Student: What surface does this minibinder cover on its target, small ribosomal subunit protein uS4 from Trypanosoma cruzi?

The target sequence is MRNYNNFNRVWKAPRRPFEKERLDREMKLCGQYGLRCKREIWRVNMTLSKMRRTARLLLTLPENHPRRQLEGSAIMRRCHDYGFLEEEKDKLDYVLSLTVPDILERRLQTVVFKHGLAKSVHHARVLILQRHIAVAKQIVTIPSFIVRVSSEHHIAFADASPFGNGRPGRVKRVKRKAAKKGAAGGDDDE

The starting binder is DEAQEFIDLVREDFGEVVPDEEGKTLYILMPDSIAKLLIPEELDYIIDVLRDATGKEVIILFYKD

Predicted complex (target, then binder):
Amino acid sequence: MRNYNNFNRVWKAPRRPFEKERLDREMKLCGQYGLRCKREIWRVNMTLSKMRRTARLLLTLPENHPRRQLEGSAIMRRCHDYGFLEEEKDKLDYVLSLTVPDILERRLQTVVFKHGLAKSVHHARVLILQRHIAVAKQIVTIPSFIVRVSSEHHIAFADASPFGNGRPGRVKRVKRKAAKKGAAGGDDDE
Amino acid sequence: DEAQEFIDLVREDFGEVVPDEEGKTLYILMPDSIAKLLIPEELDYIIDVLRDATGKEVIILFYKD
Repeated sequence: MRNYNNFNRVWKAPRRPFEKERLDREMKLCGQYGLRCKREIWRVNMTLSKMRRTARLLLTLPENHPRRQLEGSAIMRRCHDYGFLEEEKDKLDYVLSLTVPDILERRLQTVVFKHGLAKSVHHARVLILQRHIAVAKQIVTIPSFIVRVSSEHHIAFADASPFGNGRPGRVKRVKRKAAKKGAAGGDDDE
Repeated sequence: DEAQEFIDLVREDFGEVVPDEEGKTLYILMPDSIAKLLIPEELDYIIDVLRDATGKEVIILFYKD
């Protein structure tokens, strides 16, 4: 563009010798949530930056401004529908406090694990990629799919899957069988 | 590829992304109307991600819109 020389300000970030701290945090999150790589965290952070930008813009407007009321209600409804914020947190200011874990908790991979369909977040990712998981009877193969609060109780094994008809996966069948046996609870670690 | 994905994300939400003549530096051309809605930590994060994704230096240039 001909007007590049007319930029009035520059922002630079020197390469920091301690970037290792950010990378270490991202590696821990990848392990905790069963993410394939730190790029999945990068996508979440970019989404959060966009949400905060929108919230900050709306907060500069008068409370009765039509744009603030309309777009503010829309962003709050989305946050409540996806479960990023509790229903009690109904002010735009709460959007500014959202964190990466708040989003990662709503991934289909995370929800499948926490609902007990999978033994671990890693197992949940495998089940999803192998077409064993359905949301409202529709197969979803995307581990990063964001689950709505209303859809959460419609997550089940796909009917065409070997685990269909409510049967647990191989690992859960072994765990359930061991628990049914009444043995010393030696399977509580898997 | 994956680098292009993050360039496209920045273009969509933050500003145009252009290389220098040698292709060693990426400039993010960010209008002031967007820049004032971001905090320093967010600006640094955008730079860090593009650096890691592309292997290039990244500099943000602000302009009045």

Tutor: It covers a short strand around target Trp11, the flanking loops, and arginine-rich helical surfaces that include target Trp42. All structures and binding effects here are computed, not measured. Each design mutates the parent, meaning the best binder so far.

Student: Take Y45F with V49A, in the binder's third helix. Tyr45 rests on target Arg22 and hydrogen-bonds to target Glu26 and Asn45, while Val49 touches target Trp42. Beneficial, detrimental or neutral?

Tutor: Detrimental, by prediction. Phe45 lies against target Trp42, Asn45 and Met46 without those hydrogen bonds, and Ala49 still reaches Trp42. The missing hydroxyl or the smaller side chain at 49 could be responsible.

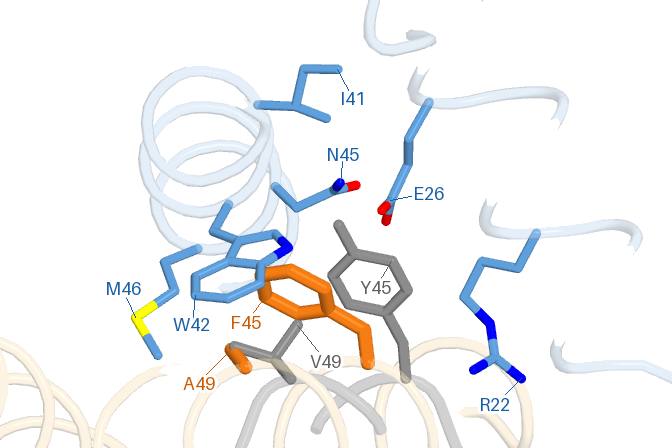
Y45F and V49A near target Arg22, Glu26, Trp42 and Asn45, with old side chains gray, new ones orange and target residues blue. Dashes in these pictures mark polar contacts in a single prediction; the discussion ignores those that don't recur across predictions.

Student: In that same helix, Glu42 forms salt bridges with target Arg52 and Arg56. Does E42D with Y45L bind better?

Tutor: No, predicted binding is worse. Asp42 keeps both bridges and adds a hydrogen bond to target Ser49, but Leu45 touches only target Asn45. Losing tyrosine's hydrogen bonds may matter, though the shorter acid could contribute.

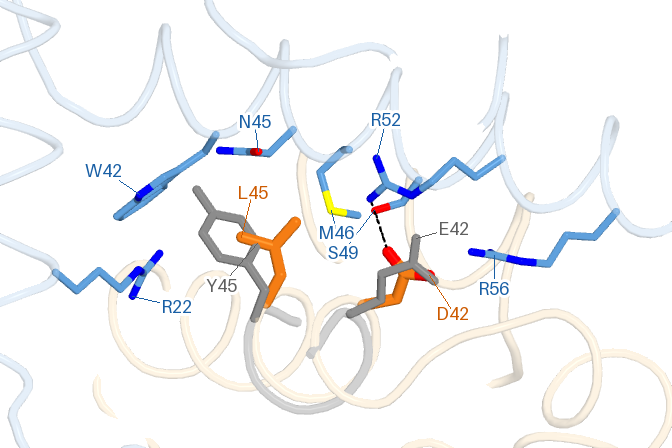
E42D and Y45L near target Asn45, Ser49, Arg52 and Arg56.

Student: Does E42K, replacing that bridging glutamate alone, bind less or more avidly than the parent?

Tutor: Far less avidly, the prediction suggests, with no reliable bound arrangement. A positive lysine facing two target arginines probably turns attraction into repulsion.

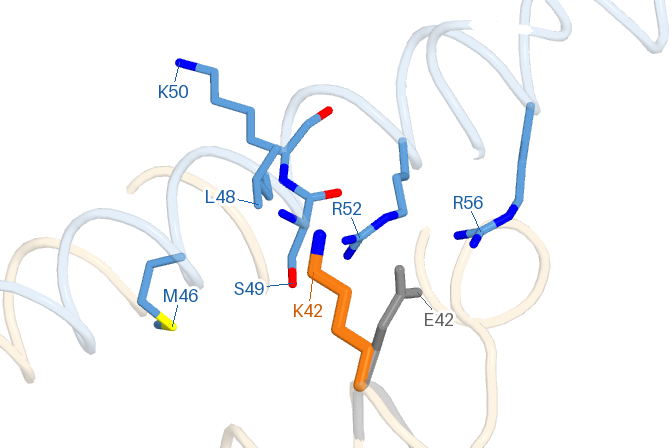
E42K overlaid on the parent's pose, near target Arg52 and Arg56.

Student: Phe6, in the binder's first helix, contacts target Arg39, Trp42 and Arg43; Leu43, in the third, contacts target Trp11. Is F6W with L43I a downgrade?

Tutor: Yes, a predicted downgrade. Trp6 touches target Trp42 and Met46 but neither arginine. Ile43 keeps Trp11, while binder Ile60 loses it. Either change of shape might unsettle the packing.

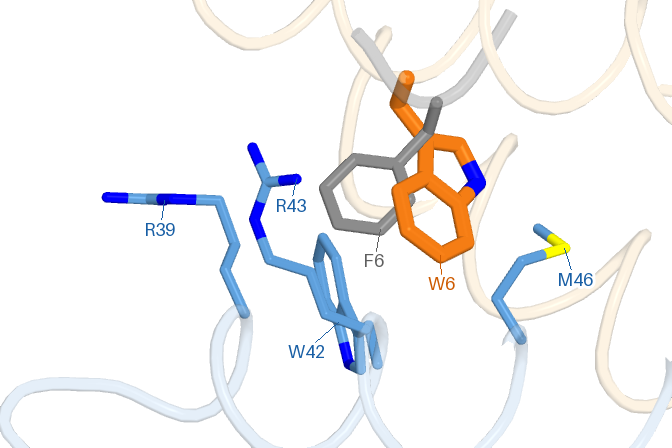
F6W near target Arg39, Trp42, Arg43 and Met46.

Student: On the binder's strands, Leu29 touches target Tyr4 and Phe7, and Leu61 touches target Phe7 and Val10. Does L29P with L61V disrupt association?

Tutor: Yes, severely in the model, which cannot place the binder with confidence. Proline lacks the backbone hydrogen a sheet uses for bonding, and valine has less reach, so both are plausible causes.

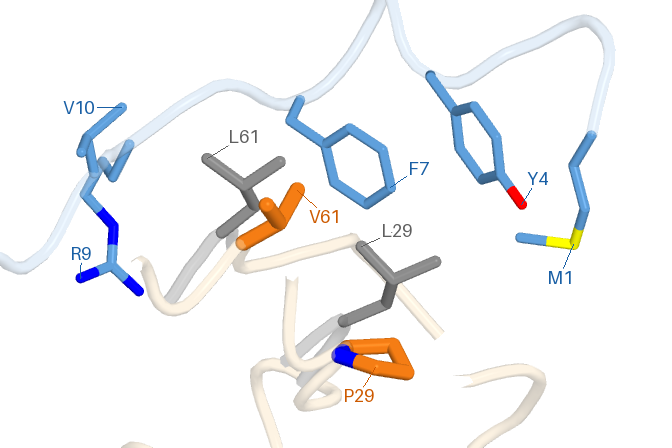
L29P and L61V overlaid on the parent's pose, near target Tyr4, Phe7 and Val10.

Student: Asp13, in the binder's first helix, pairs with target Lys50 and makes a backbone hydrogen bond with target Arg53. How would you label D13Q with V49W, which also replaces the valine against target Trp42?

Tutor: Strongly detrimental in the prediction, with no convincing pose. Glutamine removes a charge, and tryptophan may crowd the valine's space; this pair cannot separate the two.

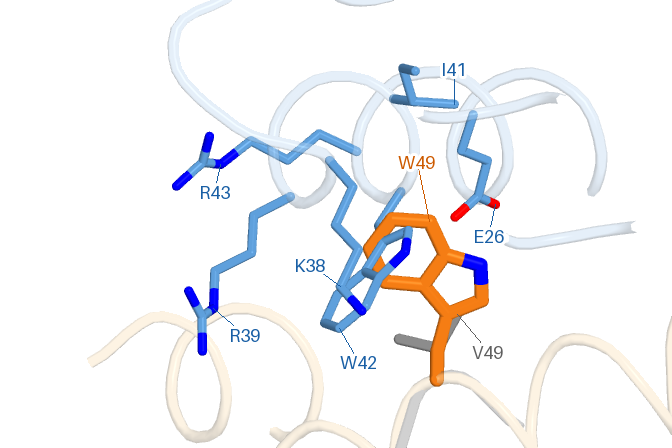
V49W overlaid on the parent's pose, near target Glu26 and Trp42.

Student: Binder loop residue Leu38 touches target Arg53. Phe62, in the third strand, makes backbone hydrogen bonds with target Asn8 and Arg9 and leans on Arg9 and Trp11. Does L38Q with F62W improve binding?

Tutor: No, predicted binding stays about the same, so the parent stays. Gln38 keeps Arg53 and gains a hydrogen bond to target Ser49. Trp62 loses Trp11 but retains the backbone bonds. Gains and losses may balance.

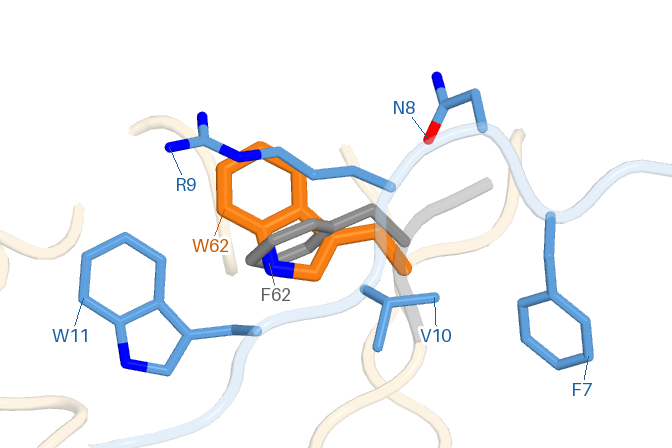
F62W near target Asn8, Arg9 and Trp11.

Student: Glu2, in the binder's first helix, touches target Arg39. Asp48, in the third, pairs with target Arg22 but sits near Glu19. Does E2V with D48W bind less or more avidly?

Tutor: More avidly, as predicted, and this becomes the parent. Val2 still touches Arg39. Trp48 lies against target Ala13, Phe18 and Arg22 and hydrogen-bonds to the backbone of target Pro14. Broader packing and relief of repulsion from Glu19 may outweigh the lost salt bridge, although neither mutation is tried alone.

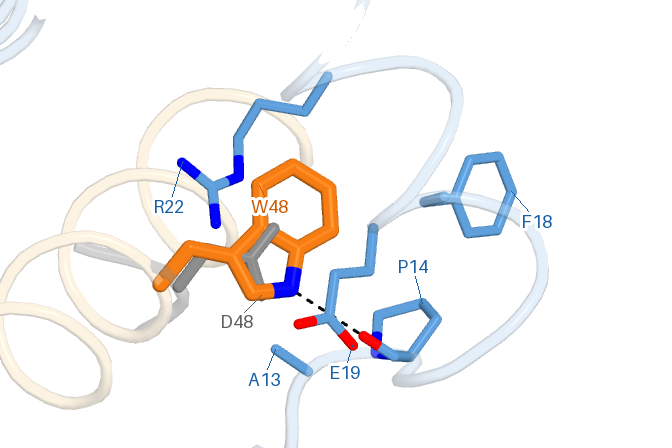
D48W near target Ala13, Pro14, Phe18, Glu19 and Arg22.

Student: Is L38W, at the leucine against target Arg53, a downgrade from this parent?

Tutor: Yes, a large predicted downgrade, leaving the binder's placement uncertain. Since glutamine was tolerated here in a pair, tryptophan's bulk is the likely problem.

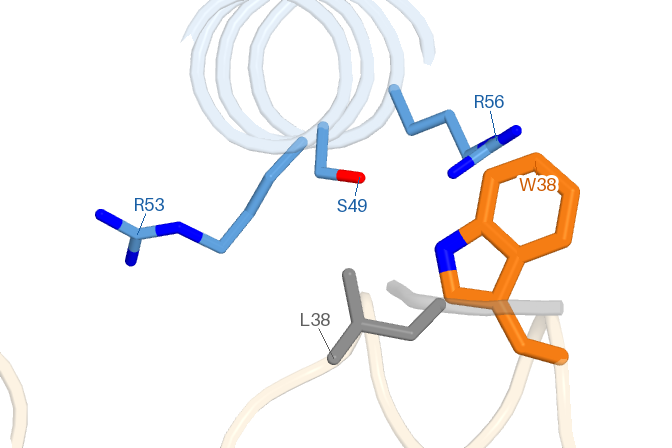
L38W overlaid on the parent's pose, near target Ser49, Arg53 and Arg56.

Student: Phe14, in the binder's first helix, contacts target Met46 and Ser49; Ile47, in the third, contacts target Trp11, Lys12 and Ala13. Does F14S with I47A disrupt association?

Tutor: Yes, predicted association is badly disrupted. Neither new residue keeps a consistent target contact, and binder Trp48 loses target Phe18. Shrinking both hydrophobic side chains probably leaves gaps.

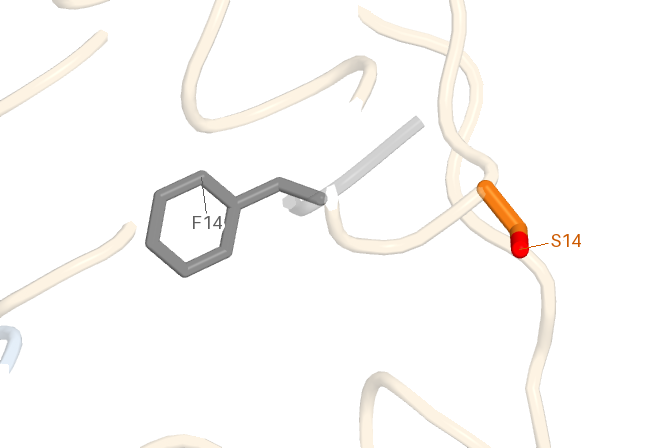
F14S, with the parent binder overlaid on the new pose and no target residue close enough to draw.

Student: Arg51, in the binder's third helix, sits near the similarly charged target Arg15. Which label fits R51K?

Tutor: Neutral, by prediction, and it is not kept. Lys51 has no lasting target contact, suggesting this position contributes little in this parent.

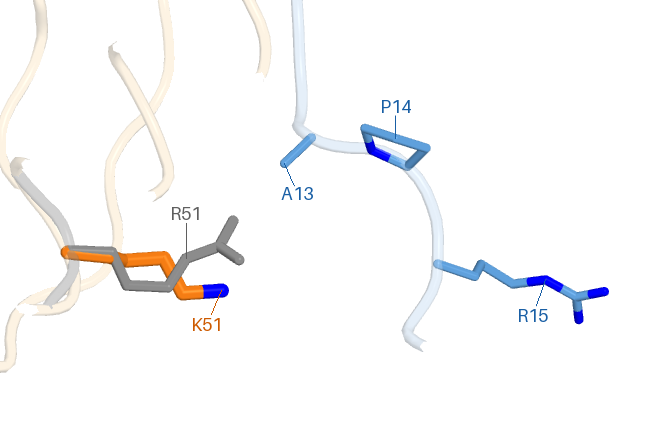
R51K near target Ala13, Pro14 and Arg15.

Student: Glu5, in the binder's first helix, pairs with target Arg43, as Glu42 does with target Arg52 and Arg56. Does E5D with E42D bind better?

Tutor: No, it is predicted to bind worse. Asp42 keeps both bridges, whereas Asp5 only grazes Arg43. Lost reach at position 5 is a plausible cause, but E42D also appeared in an earlier weaker design and cannot be cleared.

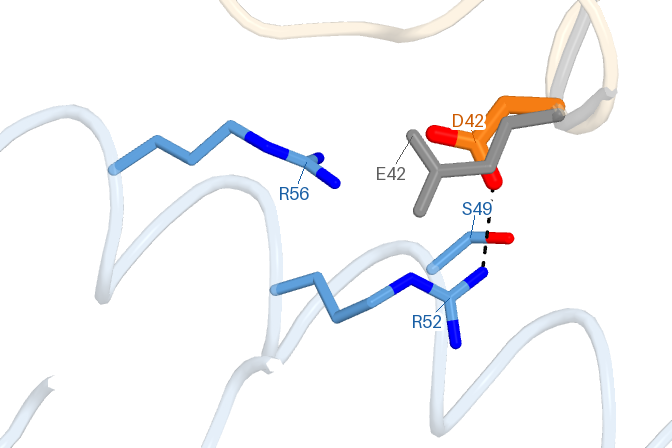
E42D near target Ser49, Arg52 and Arg56.

Student: Ala35, in the binder's second helix, just brushes target Arg9. Asp44, in the third, hydrogen-bonds to target Trp11 and touches Ala13. Is A35D with D44R less or more avid?

Tutor: Far less avid in the model, without a dependable pose. A long, positive arginine may fit poorly beside target Trp11 and Lys12, or the new aspartate may disturb the binder's own packing.

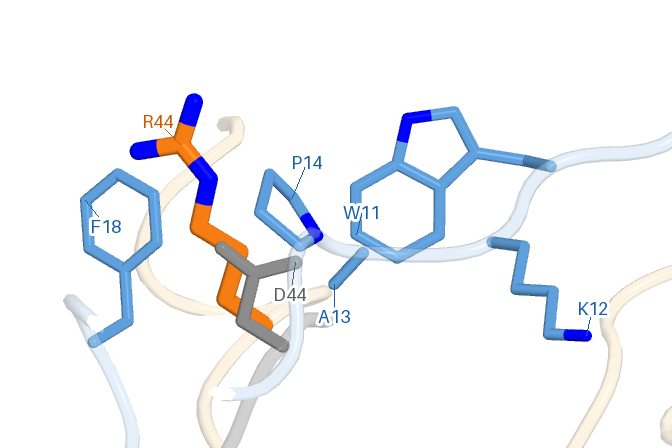
D44R near target Trp11, Lys12 and Ala13.

Student: Is L29F, at the strand leucine against target Tyr4 and Phe7, a downgrade?

Tutor: No, the prediction makes it essentially a lateral move, and the parent stands. Phe29 keeps Phe7 but loses Tyr4, so another hydrophobic side chain seems acceptable here.

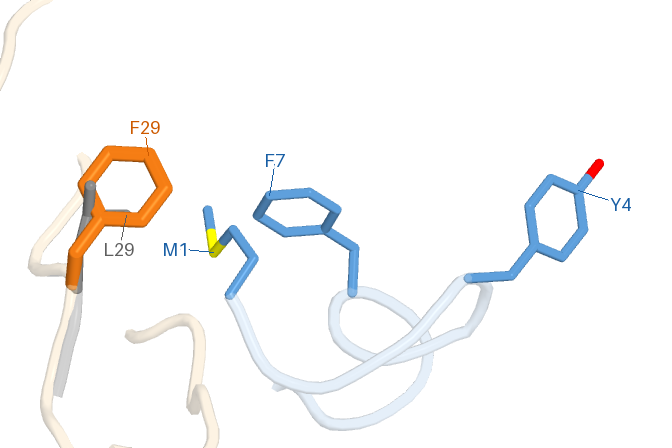
L29F near target Tyr4 and Phe7.

Student: Does V49Q, replacing only the valine against target Trp42, disrupt association?

Tutor: Yes, the predicted disruption is severe, and no trustworthy pose emerges. Glutamine is longer and polar. Together with the alanine and tryptophan designs, this suggests a snug hydrophobic site suited to valine's size.

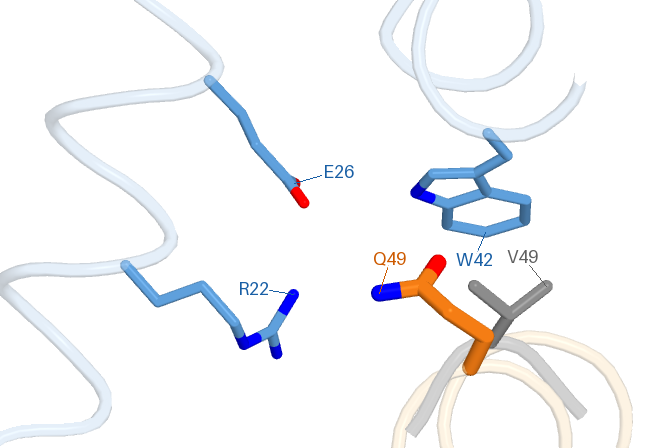
V49Q near target Arg22, Glu26 and Trp42.

Student: In this parent, Asp13 forms salt bridges with both target Lys50 and Arg53. What label does D13N get?

Tutor: Strongly detrimental, according to the prediction, which finds no settled binding mode. Asparagine nearly matches aspartate's shape, so the negative charge is probably what matters.

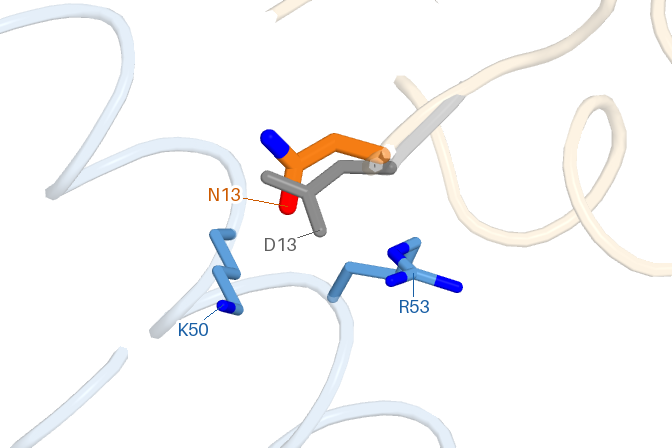
D13N overlaid on the parent's pose, near target Lys50 and Arg53.

Student: Does D13V with L61K, replacing that aspartate and the leucine against target Phe7 and Val10, improve binding?

Tutor: No, predicted binding is far worse, and the binder shifts. Val13 makes no stable target contact, while Lys61 instead touches target Met1 and hydrogen-bonds to Asn3. Losing the charge at 13 could suffice, though losing hydrophobic packing at 61 may add to it.

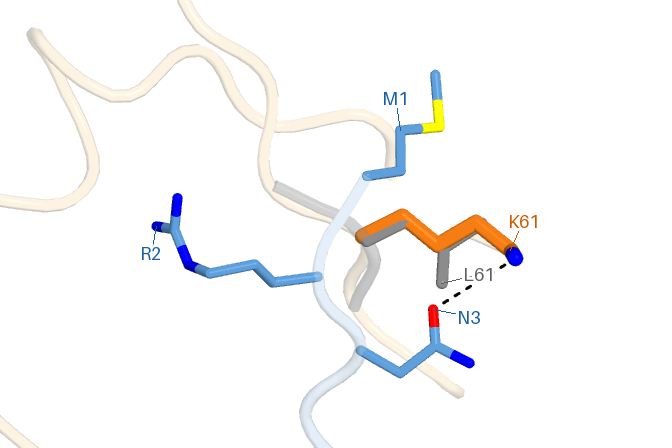
L61K near target Met1, Arg2 and Asn3, with the parent binder overlaid on the new pose.

Student: And D44N, at the aspartate that hydrogen-bonds to target Trp11 and touches Ala13: less or more avid?

Tutor: More avid, by prediction, so it is kept. Asn44 makes the same contacts, so they don't explain the gain. Perhaps a neutral amide is easier to bury here than a charged group.

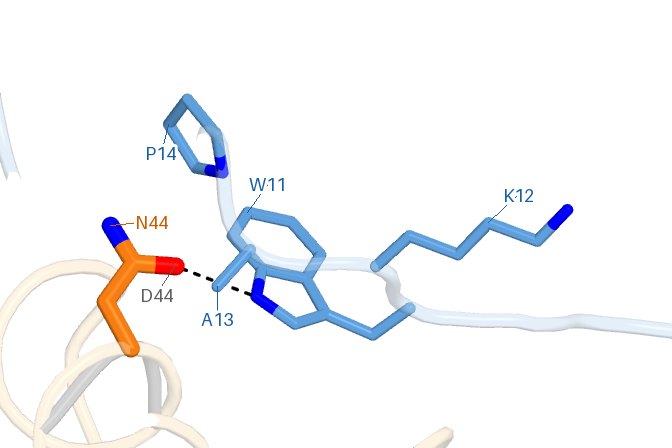
D44N near target Trp11, Lys12 and Ala13.

Student: Which design is best overall?

Tutor: The one carrying E2V, D48W and D44N. It is predicted to bind far better than the start, with a confidently modelled interface.

Its sequence is DVAQEFIDLVREDFGEVVPDEEGKTLYILMPDSIAKLLIPEELNYIIWVLRDATGKEVIILFYKD

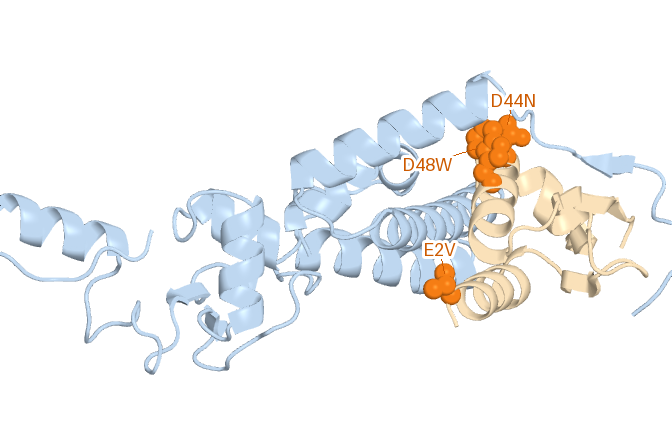
The final complex, with the target pale blue, the binder pale orange and side chains that differ from the start as orange spheres.

Student: So what does this target want from a binder?

Tutor: The predictions favor acids facing its basic residues: Asp13 for target Lys50 and Arg53, Glu42 for target Arg52 and Arg56, and probably the longer Glu5 for target Arg43. Elsewhere they prefer neutral groups, with Asn44 at target Trp11 and, introduced together with Val2, Trp48 against target Phe18 and Arg22.

They also favor well-fitted hydrophobic residues, most clearly Val49 on target Trp42. Paired mutations give less certain support for binder Phe6, Phe14, Ile47 and Leu61, and for Tyr45 with its hydrogen bonds. Binder Ile60 and Phe62 pair with the target's strand throughout the best designs, while positions 29 and 51 tolerate conservative swaps.

The predictions argue against removing the charge at binder position 13, reversing it at 42, placing tryptophan at 38 or glutamine at 49, and probably against proline at 29 or arginine at 44.